# Designing a minibinder for a Rhizobium transcriptional regulator

The site on this Rhizobium transcriptional regulator posed a mixed chemical problem: acidic and basic side chains lay among hydrophobic ones on its helices, beside a loop with exposed backbone groups. An 88-residue helical minibinder had to fit this surface without burying polar groups unpaired. All structures were modelled and all binding effects computed from them, not measured.

Target sequence: MNDVGSSRNSLTQKSELEVLAVAAIREHRRLIAADEAVYKEWTRASADPSFSAAVLKSLQDEYVARQKKSEVQQEELSEIIDALGYIPEVPLDKHE

Starting binder: PSREERMRSLEGAAGALHRSRTVLRIAIQEAEQDGNERMATRYRKMLAKVEKMSARVEGMNPANLEETIETLKEAEELLREIRELLNQ

Co-folded model of the target and the binder:
Amino acid sequence: MNDVGSSRNSLTQKSELEVLAVAAIREHRRLIAADEAVYKEWTRASADPSFSAAVLKSLQDEYVARQKKSEVQQEELSEIIDALGYIPEVPLDKHE
Amino acid sequence: PSREERMRSLEGAAGALHRSRTVLRIAIQEAEQDGNERMATRYRKMLAKVEKMSARVEGMNPANLEETIETLKEAEELLREIRELLNQ
Repeated sequence: MNDVGSSRNSLTQKSELEVLAVAAIREHRRLIAADEAVYKEWTRASADPSFSAAVLKSLQDEYVARQKKSEVQQEELSEIIDALGYIPEVPLDKHE
Repeated sequence: PSREERMRSLEGAAGALHRSRTVLRIAIQEAEQDGNERMATRYRKMLAKVEKMSARVEGMNPANLEETIETLKEAEELLREIRELLNQ
């Protein structure tokens, strides 16, 4: 926990920024996976003529909304990385 | 589009390209962790394109109507390519 810092130097601030960066990178990965899932659902529905136009539009609207959410999160991530000055390595999963 | 609209569009493009640089750098690290050199190479080539486009956008004089419009079109196309690459 890196929450103490009344007279802390820049190394302590970097440690706190790194925690935020790791969390933001993990959220970035989660959002990309969710976006891909919705994109695949929309693509599948588009190829199936039994889906109504209303359902297809609902899926398209969801994908667009997710893209906007991802763009906002990418802005936050970029600001954290700019302040930190490097990109910490965040393990992809527990394969090792 | 007015000069003011062109200036705002250039600022928006610069921001989007900066965010894309960050996302591509993360993608490169992830590809390297996976030993996926083919994808790491593709991301690095895309990053180089982003850095060049970012410099063009940030150096563009919005008073130059036709050149600004062409640059914004090219930036939008590049941003679309990046989204497609990252969502494969």

Binder helix 2 formed the starting interface, running from H18 beside target D82 to Q33 against the target loop. Each variant was compared with the parent sequence, the best design up to that point.

## 1. E30Y/R83Q

Binder E30, on helix 2, formed a salt bridge with target R29 and lay against target L92, while R83, on helix 4, grazed target Q67. The variant ranked worse and was dropped. Y30 kept both neighbors but lost the salt bridge, a plausible cost, although R83Q may have contributed.

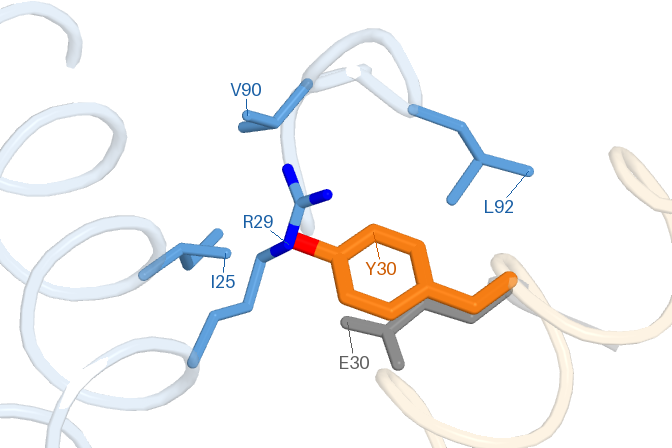
E30Y beside target I25, R29, V90 and L92, with the old side chain gray, the new one orange and target residues blue. The close-ups each come from a single predicted structure, whose polar contacts are dashed; the description keeps to bonds found in a majority of the models.

## 2. A55K

Binder A55, on helix 3, had no stable contact with the target. The edit was predicted to boost binding, and this variant became the parent sequence. K55 made no steady contact either, so any effect was presumably indirect. Binder N87 gained a hydrogen bond to target Y63, while binder H18 and T22 lost theirs to target S78.

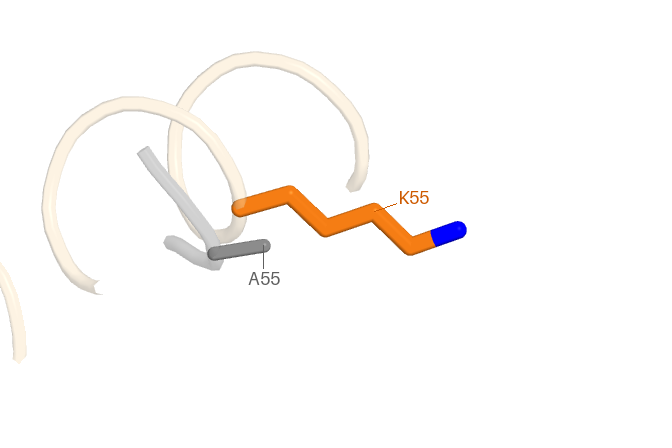
A55K, with no target residue close enough to draw.

## 3. H18Y/T22W/I26L

On binder helix 2, H18 hydrogen-bonded to target D82, T22 rested against target S78 and I81, and I26 nestled among target I25, L77 and I87. The variant ranked far lower and was discarded. It could not be placed reliably on the target. Tryptophan may have crowded a closely fitted surface, but the edits were not tested separately.

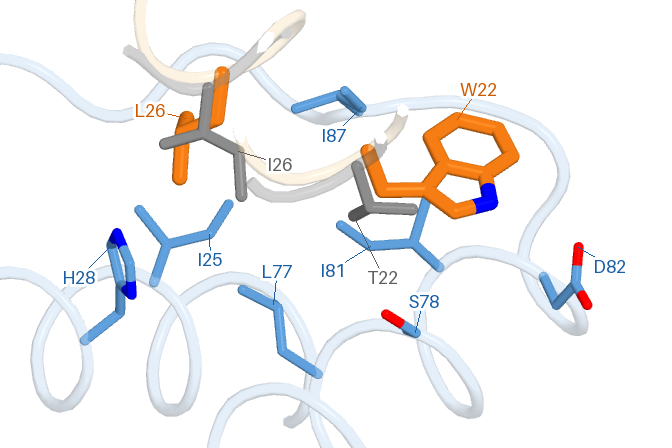
I26L and T22W with target I25, H28, L77, S78, I81, D82 and I87.

## 4. E66R/R83Y

On binder helix 4, E66 had no steady target partner, whereas R83 now formed a salt bridge with target E71. The pair was computed to be strongly unfavorable and was not kept. Y83 met target Q67 and hydrogen-bonded to target Y63, but the salt bridge disappeared, as did hydrogen bonds from binder N87 to target Y63 and binder Q33 to the target L92 backbone. These losses, or the charge reversal at binder position 66, may have outweighed the gains.

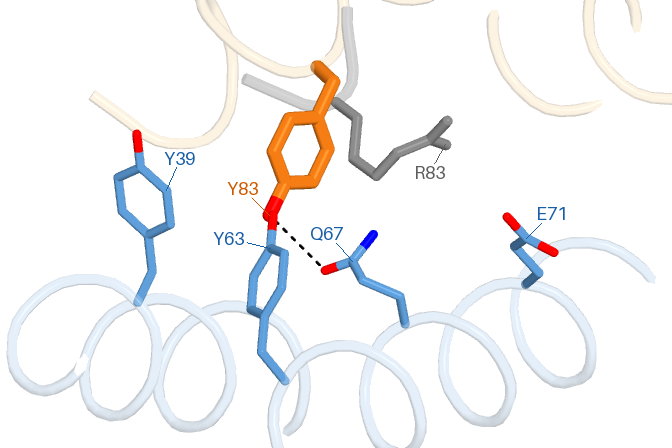
R83Y with target Y39, Y63, Q67 and E71.

## 5. R83E/Q88N

Binder R83 paired with target E71, and the binder's terminal Q88 brushed target E36 and K40. This variant ranked lower, leaving the parent sequence in place. E83 only skimmed target Y63 and Q67, and N88 held no contact. An acid near target E71 probably suited the site less well than arginine, although that edit was not isolated.

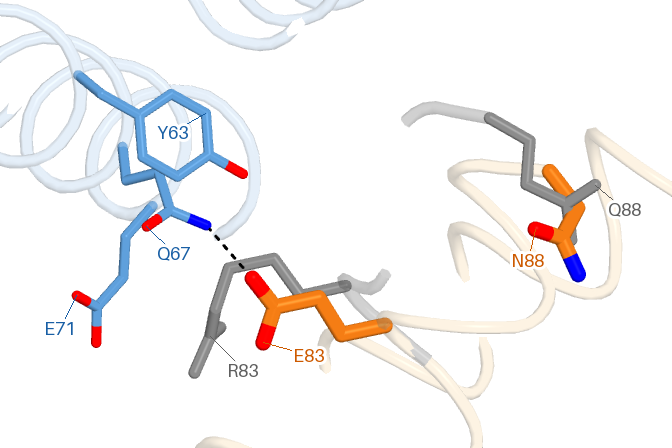
R83E and Q88N with target Y63, Q67 and E71.

## 6. L10P/E58S/I82F

Binder L10 on helix 2, E58 in a loop and I82 on helix 4 all lacked steady target contacts. The variant ranked higher, and all three edits were carried forward. The new residues also stayed off the target, while binder N87 gained packing against target E36. The contacts did little to explain the improvement.

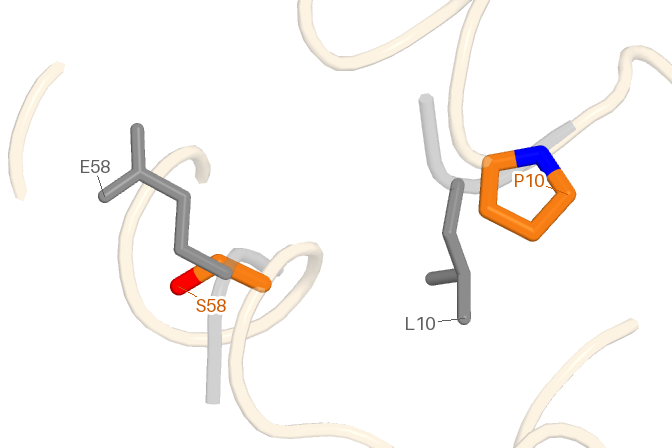
L10P and E58S, with no target residue within drawing range.

## 7. R19H/T22I/E84R

Binder R19, on helix 2, formed a salt bridge with target E75 and touched S78. Binder T22 lay against target S78 and I81, and E84, on helix 4, against target Y39. The edits were predicted to diminish binding and were dropped. H19 and I22 preserved the packing, but the salt bridge vanished and R84 left target Y39. Lost charge pairing was one likely cause.

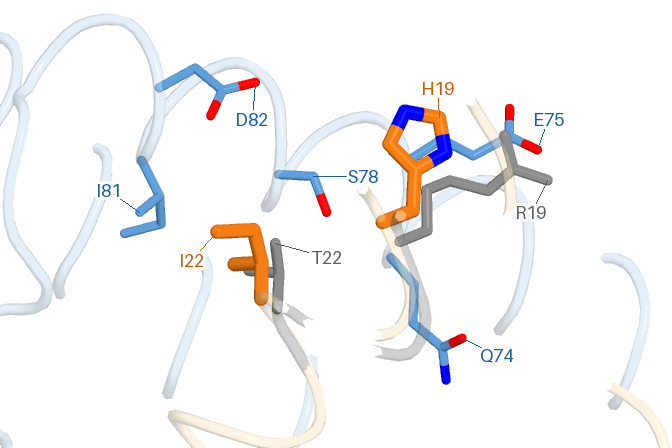
T22I and R19H with target Q74, E75, S78, I81 and D82.

## 8. Q29I/E84S

Binder Q29 hydrogen-bonded to the backbone of target I87, and binder E84 touched target Y39. The ranking hardly moved, so the parent sequence stayed. I29 packed against target I87, perhaps offsetting the lost hydrogen bond, while S84 made no lasting contact.

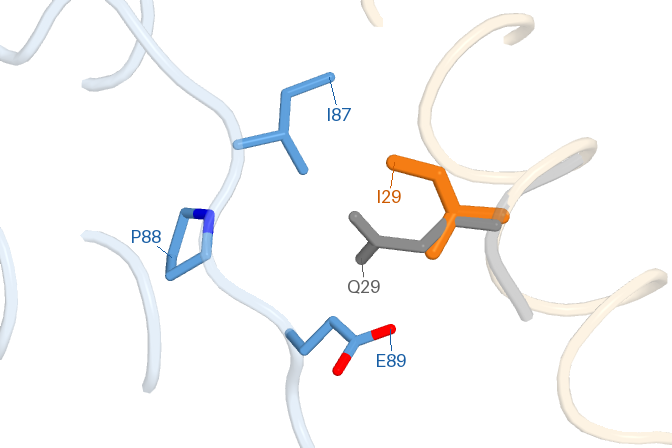
Q29I with target I87, P88 and E89.

## 9. V23A/E30I

On binder helix 2, V23 sat against target H28 and Q74, and E30 paired with target R29 beside L92. The variant ranked far worse and was set aside. Modelling gave no dependable binding arrangement. Alanine may have left a cavity, and isoleucine could not balance the charge of target R29, so either edit could have been responsible.

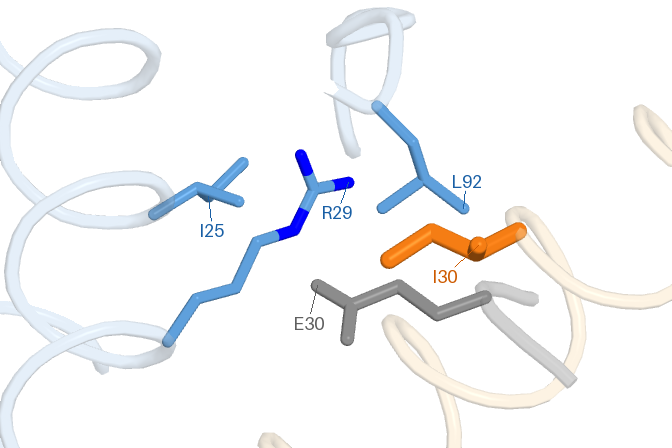
E30I with target I25, R29 and L92.

## 10. E37K

Binder E37, on helix 3, had no persistent target contact. Reversing its charge was computed to be roughly neutral, and the edit was not retained. K37 also found no partner, consistent with a position outside the interface.

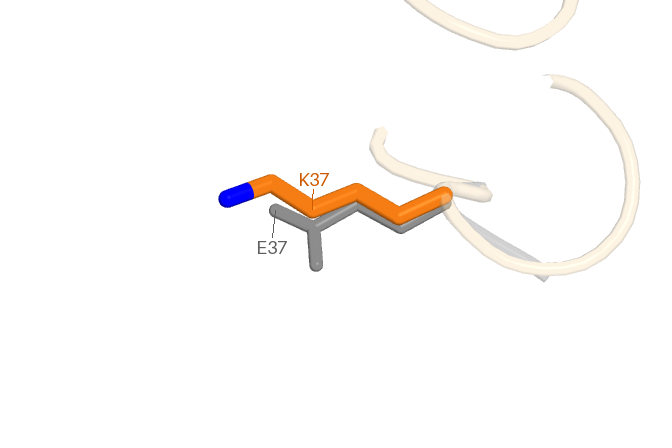
E37K, with no target residue near enough to show.

## 11. V23I/Q88A

Binder V23 contacted target H28 and Q74, while binder Q88 lightly touched target E36 and K40. The variant ranked level with the parent sequence and did not replace it. I23 additionally reached target L77, and A88 grazed target E36. Binder position 23 apparently had room for another methyl group, without evident benefit.

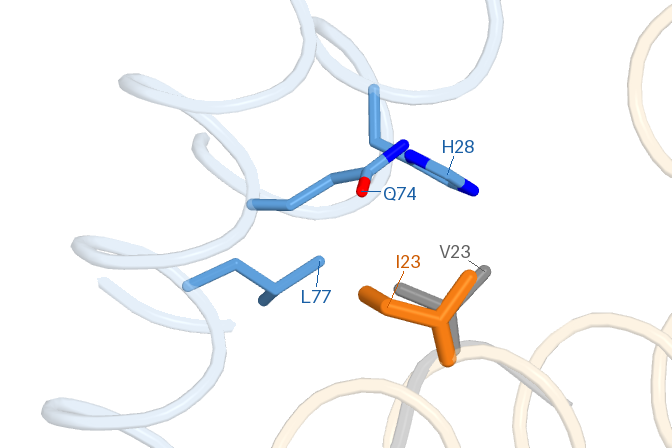
V23I with target H28, Q74 and L77.

## 12. R3F/N87I

Binder R3, on helix 1, had no steady contact, whereas N87, on helix 4, lay against target D35, E36 and Y39 and hydrogen-bonded to Y63. Predicted binding was essentially unchanged, and neither edit was kept. F3 brushed target E71, and I87 packed against target E36, Y39 and Y63, possibly substituting nonpolar contact for the hydrogen bond.

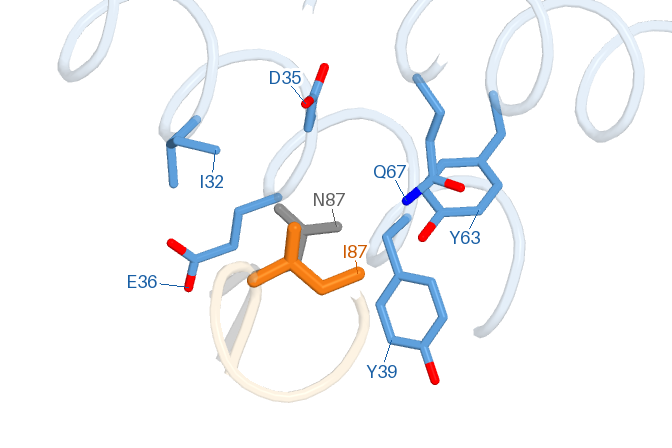
N87I with target I32, D35, E36, Y39, Y63 and Q67.

## 13. R3G/L86V/Q88H

Binder R3 lacked a stable partner, L86 on helix 4 rested on target I32, and binder Q88 skimmed target E36 and K40. The combination ranked lower and was discarded. H88 gained packing and a hydrogen bond with target Y63, but V86 scarcely reached target I32, and binder N87 lost target D35 and E36. Looser packing, or glycine destabilizing helix 1, may have outweighed the gain.

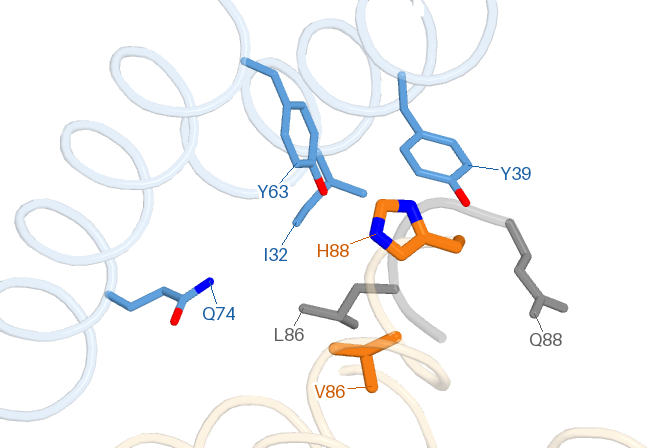
Q88H and L86V with target I32, Y39, Y63 and Q74.

## 14. Y43L/N64E

Neither binder Y43, on helix 3, nor N64, on helix 4, steadily touched the target. The variant ranked better and became the parent sequence. The new residues made no direct contact, but the binder shifted on the target. Binder R19 took over the salt bridge to target E71 from R83, binder H18 settled against target S78, and binder T22 left target I81. This repositioning may have produced the gain.

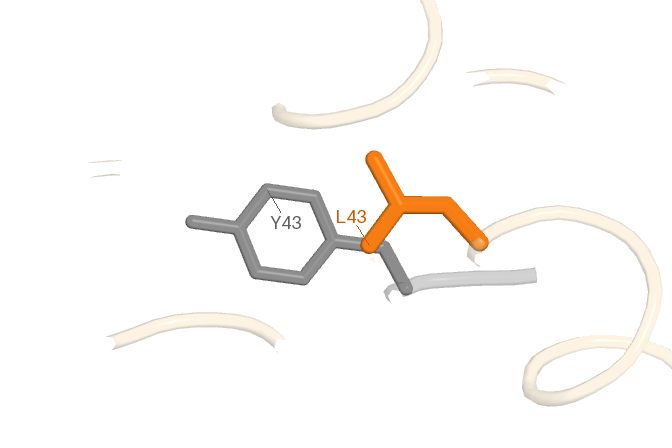
Y43L, with no target residue close enough to appear.

## 15. R19H

Binder R19 now formed salt bridges with target E71 and E75 and lay along Q74. This single edit was computed to be unfavorable and was dropped. H19 touched only target E75 and formed no salt bridge. Histidine, shorter and mostly uncharged, probably could not span the acidic patch, which also fitted variant 7.

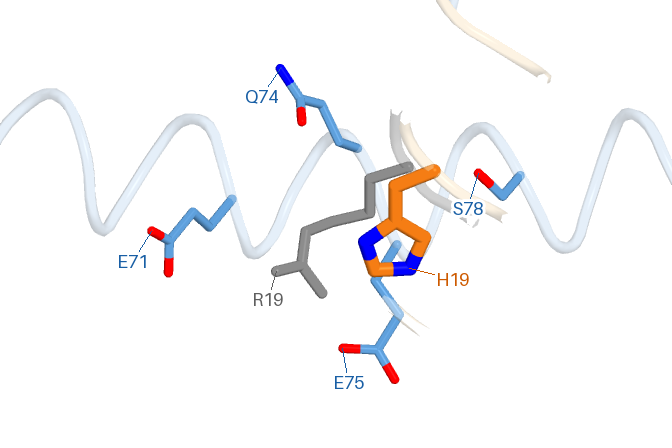
R19H with target E71, Q74, E75 and S78.

## 16. R25W/Q33F

On binder helix 2, R25 leaned on target I87, and Q33 hydrogen-bonded to the backbone of target V90 and L92. The pair was predicted to diminish binding greatly and was not kept. W25 spread over target I81, Y86 and I87, but F33 lost hold of the loop. Phenylalanine's side chain cannot replace those hydrogen bonds, a likely cost, though tryptophan's bulk may also have mattered.

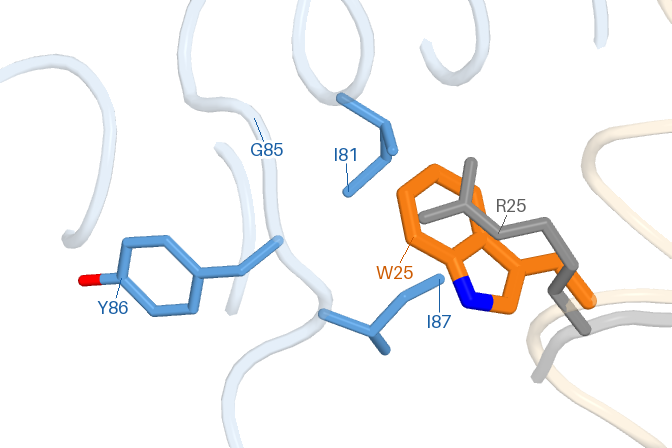
R25W with target I81, G85, Y86 and I87.

## 17. E84Q/Q88T

Near the binder's C terminus, E84 only grazed target K40, and Q88 target K94. The variant ranked about the same, so the parent sequence stood. Neither replacement held a contact, suggesting that these glancing interactions contributed little.

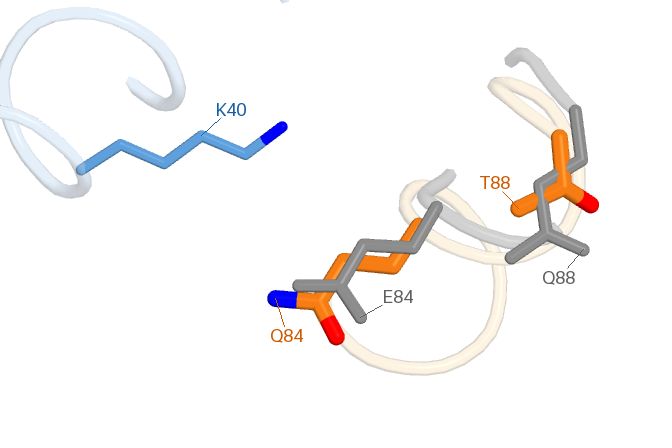
E84Q and Q88T with target K40.

## 18. E76K

Binder E76, on helix 4, had no regular target partner. The edit made little difference to predicted binding and was not adopted. K76 just reached target Q67, probably too lightly to matter.

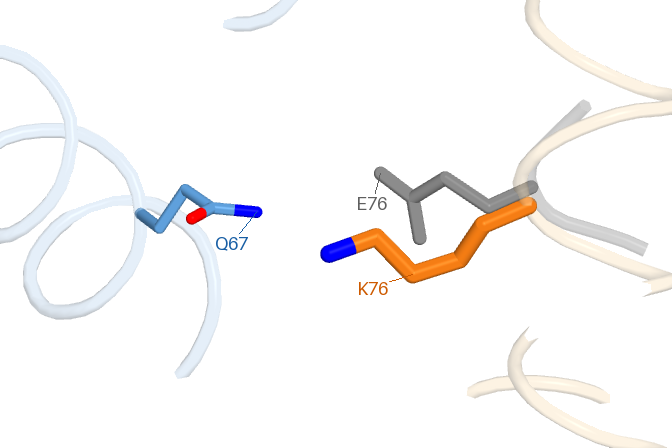
E76K with target Q67.

## 19. R6H/R19Y/E84L

Binder R6, on helix 1, formed a salt bridge with target E71, binder R19 paired with target E71 and E75, and binder E84 brushed target K40. The variant ranked far lower and was discarded. H6 and L84 held no contacts, while Y19 lay against target E75 and S78. Binder R3 picked up target E71, but apparently could not compensate for the arginines removed from the acidic patch.

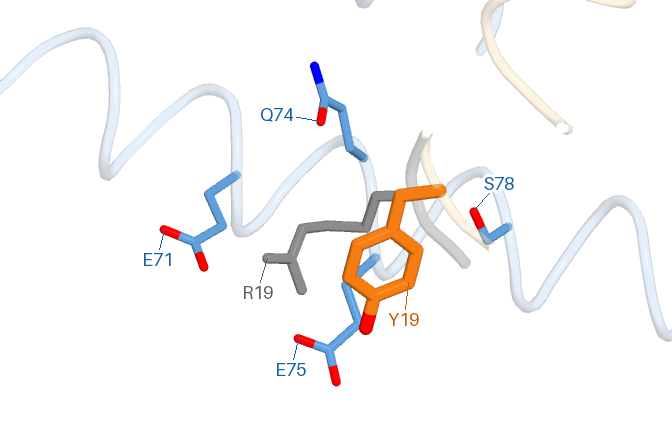
R19Y with target E71, Q74, E75 and S78.

## The final design and what the target wants

Variant 14 was the best overall, carrying L10P/Y43L/A55K/E58S/N64E/I82F. It ranked far better than the start, and its interface was predicted with confidence.

Final binder: PSREERMRSPEGAAGALHRSRTVLRIAIQEAEQDGNERMATRLRKMLAKVEKMSKRVSGMNPAELEETIETLKEAEELLREFRELLNQ

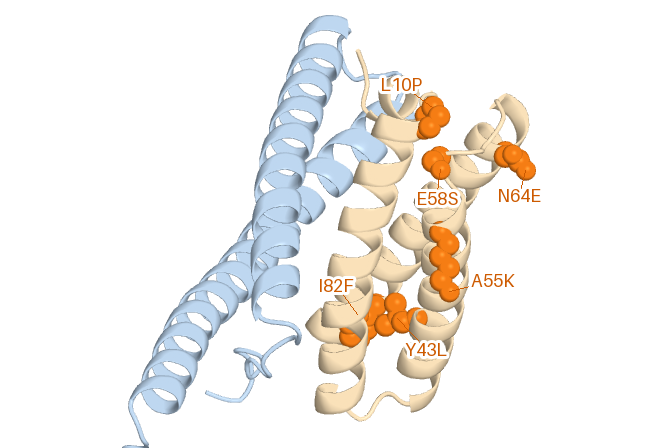
The final complex, with the target pale blue, the binder pale orange and side chains that differ from the start as orange spheres.

None of the retained edits steadily touched the target. The predictions favored preserving the contact face of helix 2 while adjusting the scaffold around it.

On that face, they favored a long, positive side chain at binder position 19 for target E71 and E75, the preference best isolated by a single edit. Binder R6 shared this acidic patch. Combined edits suggested keeping binder H18 for target D82, compact T22 for target S78, valine or isoleucine at 23 for target H28 and Q74, and hydrophobic I26 for target I25, L77 and I87. Further along, they pointed to acidic binder E30 opposite target R29 and the amide of binder Q33 for the target loop's backbone.

Binder helix 4 added support in the final model, with R80 pairing with target E36, R83 lying against target I32, and L86 making a backbone hydrogen bond with target K94. Variants that replaced binder R83 or shortened L86 ranked lower, always alongside other edits.

The predictions disfavored removing positive charge near the target's acidic patch, as well as combinations that put aromatic rings on the contact face of helix 2. Added packing did not reliably make up for lost salt bridges or hydrogen bonds.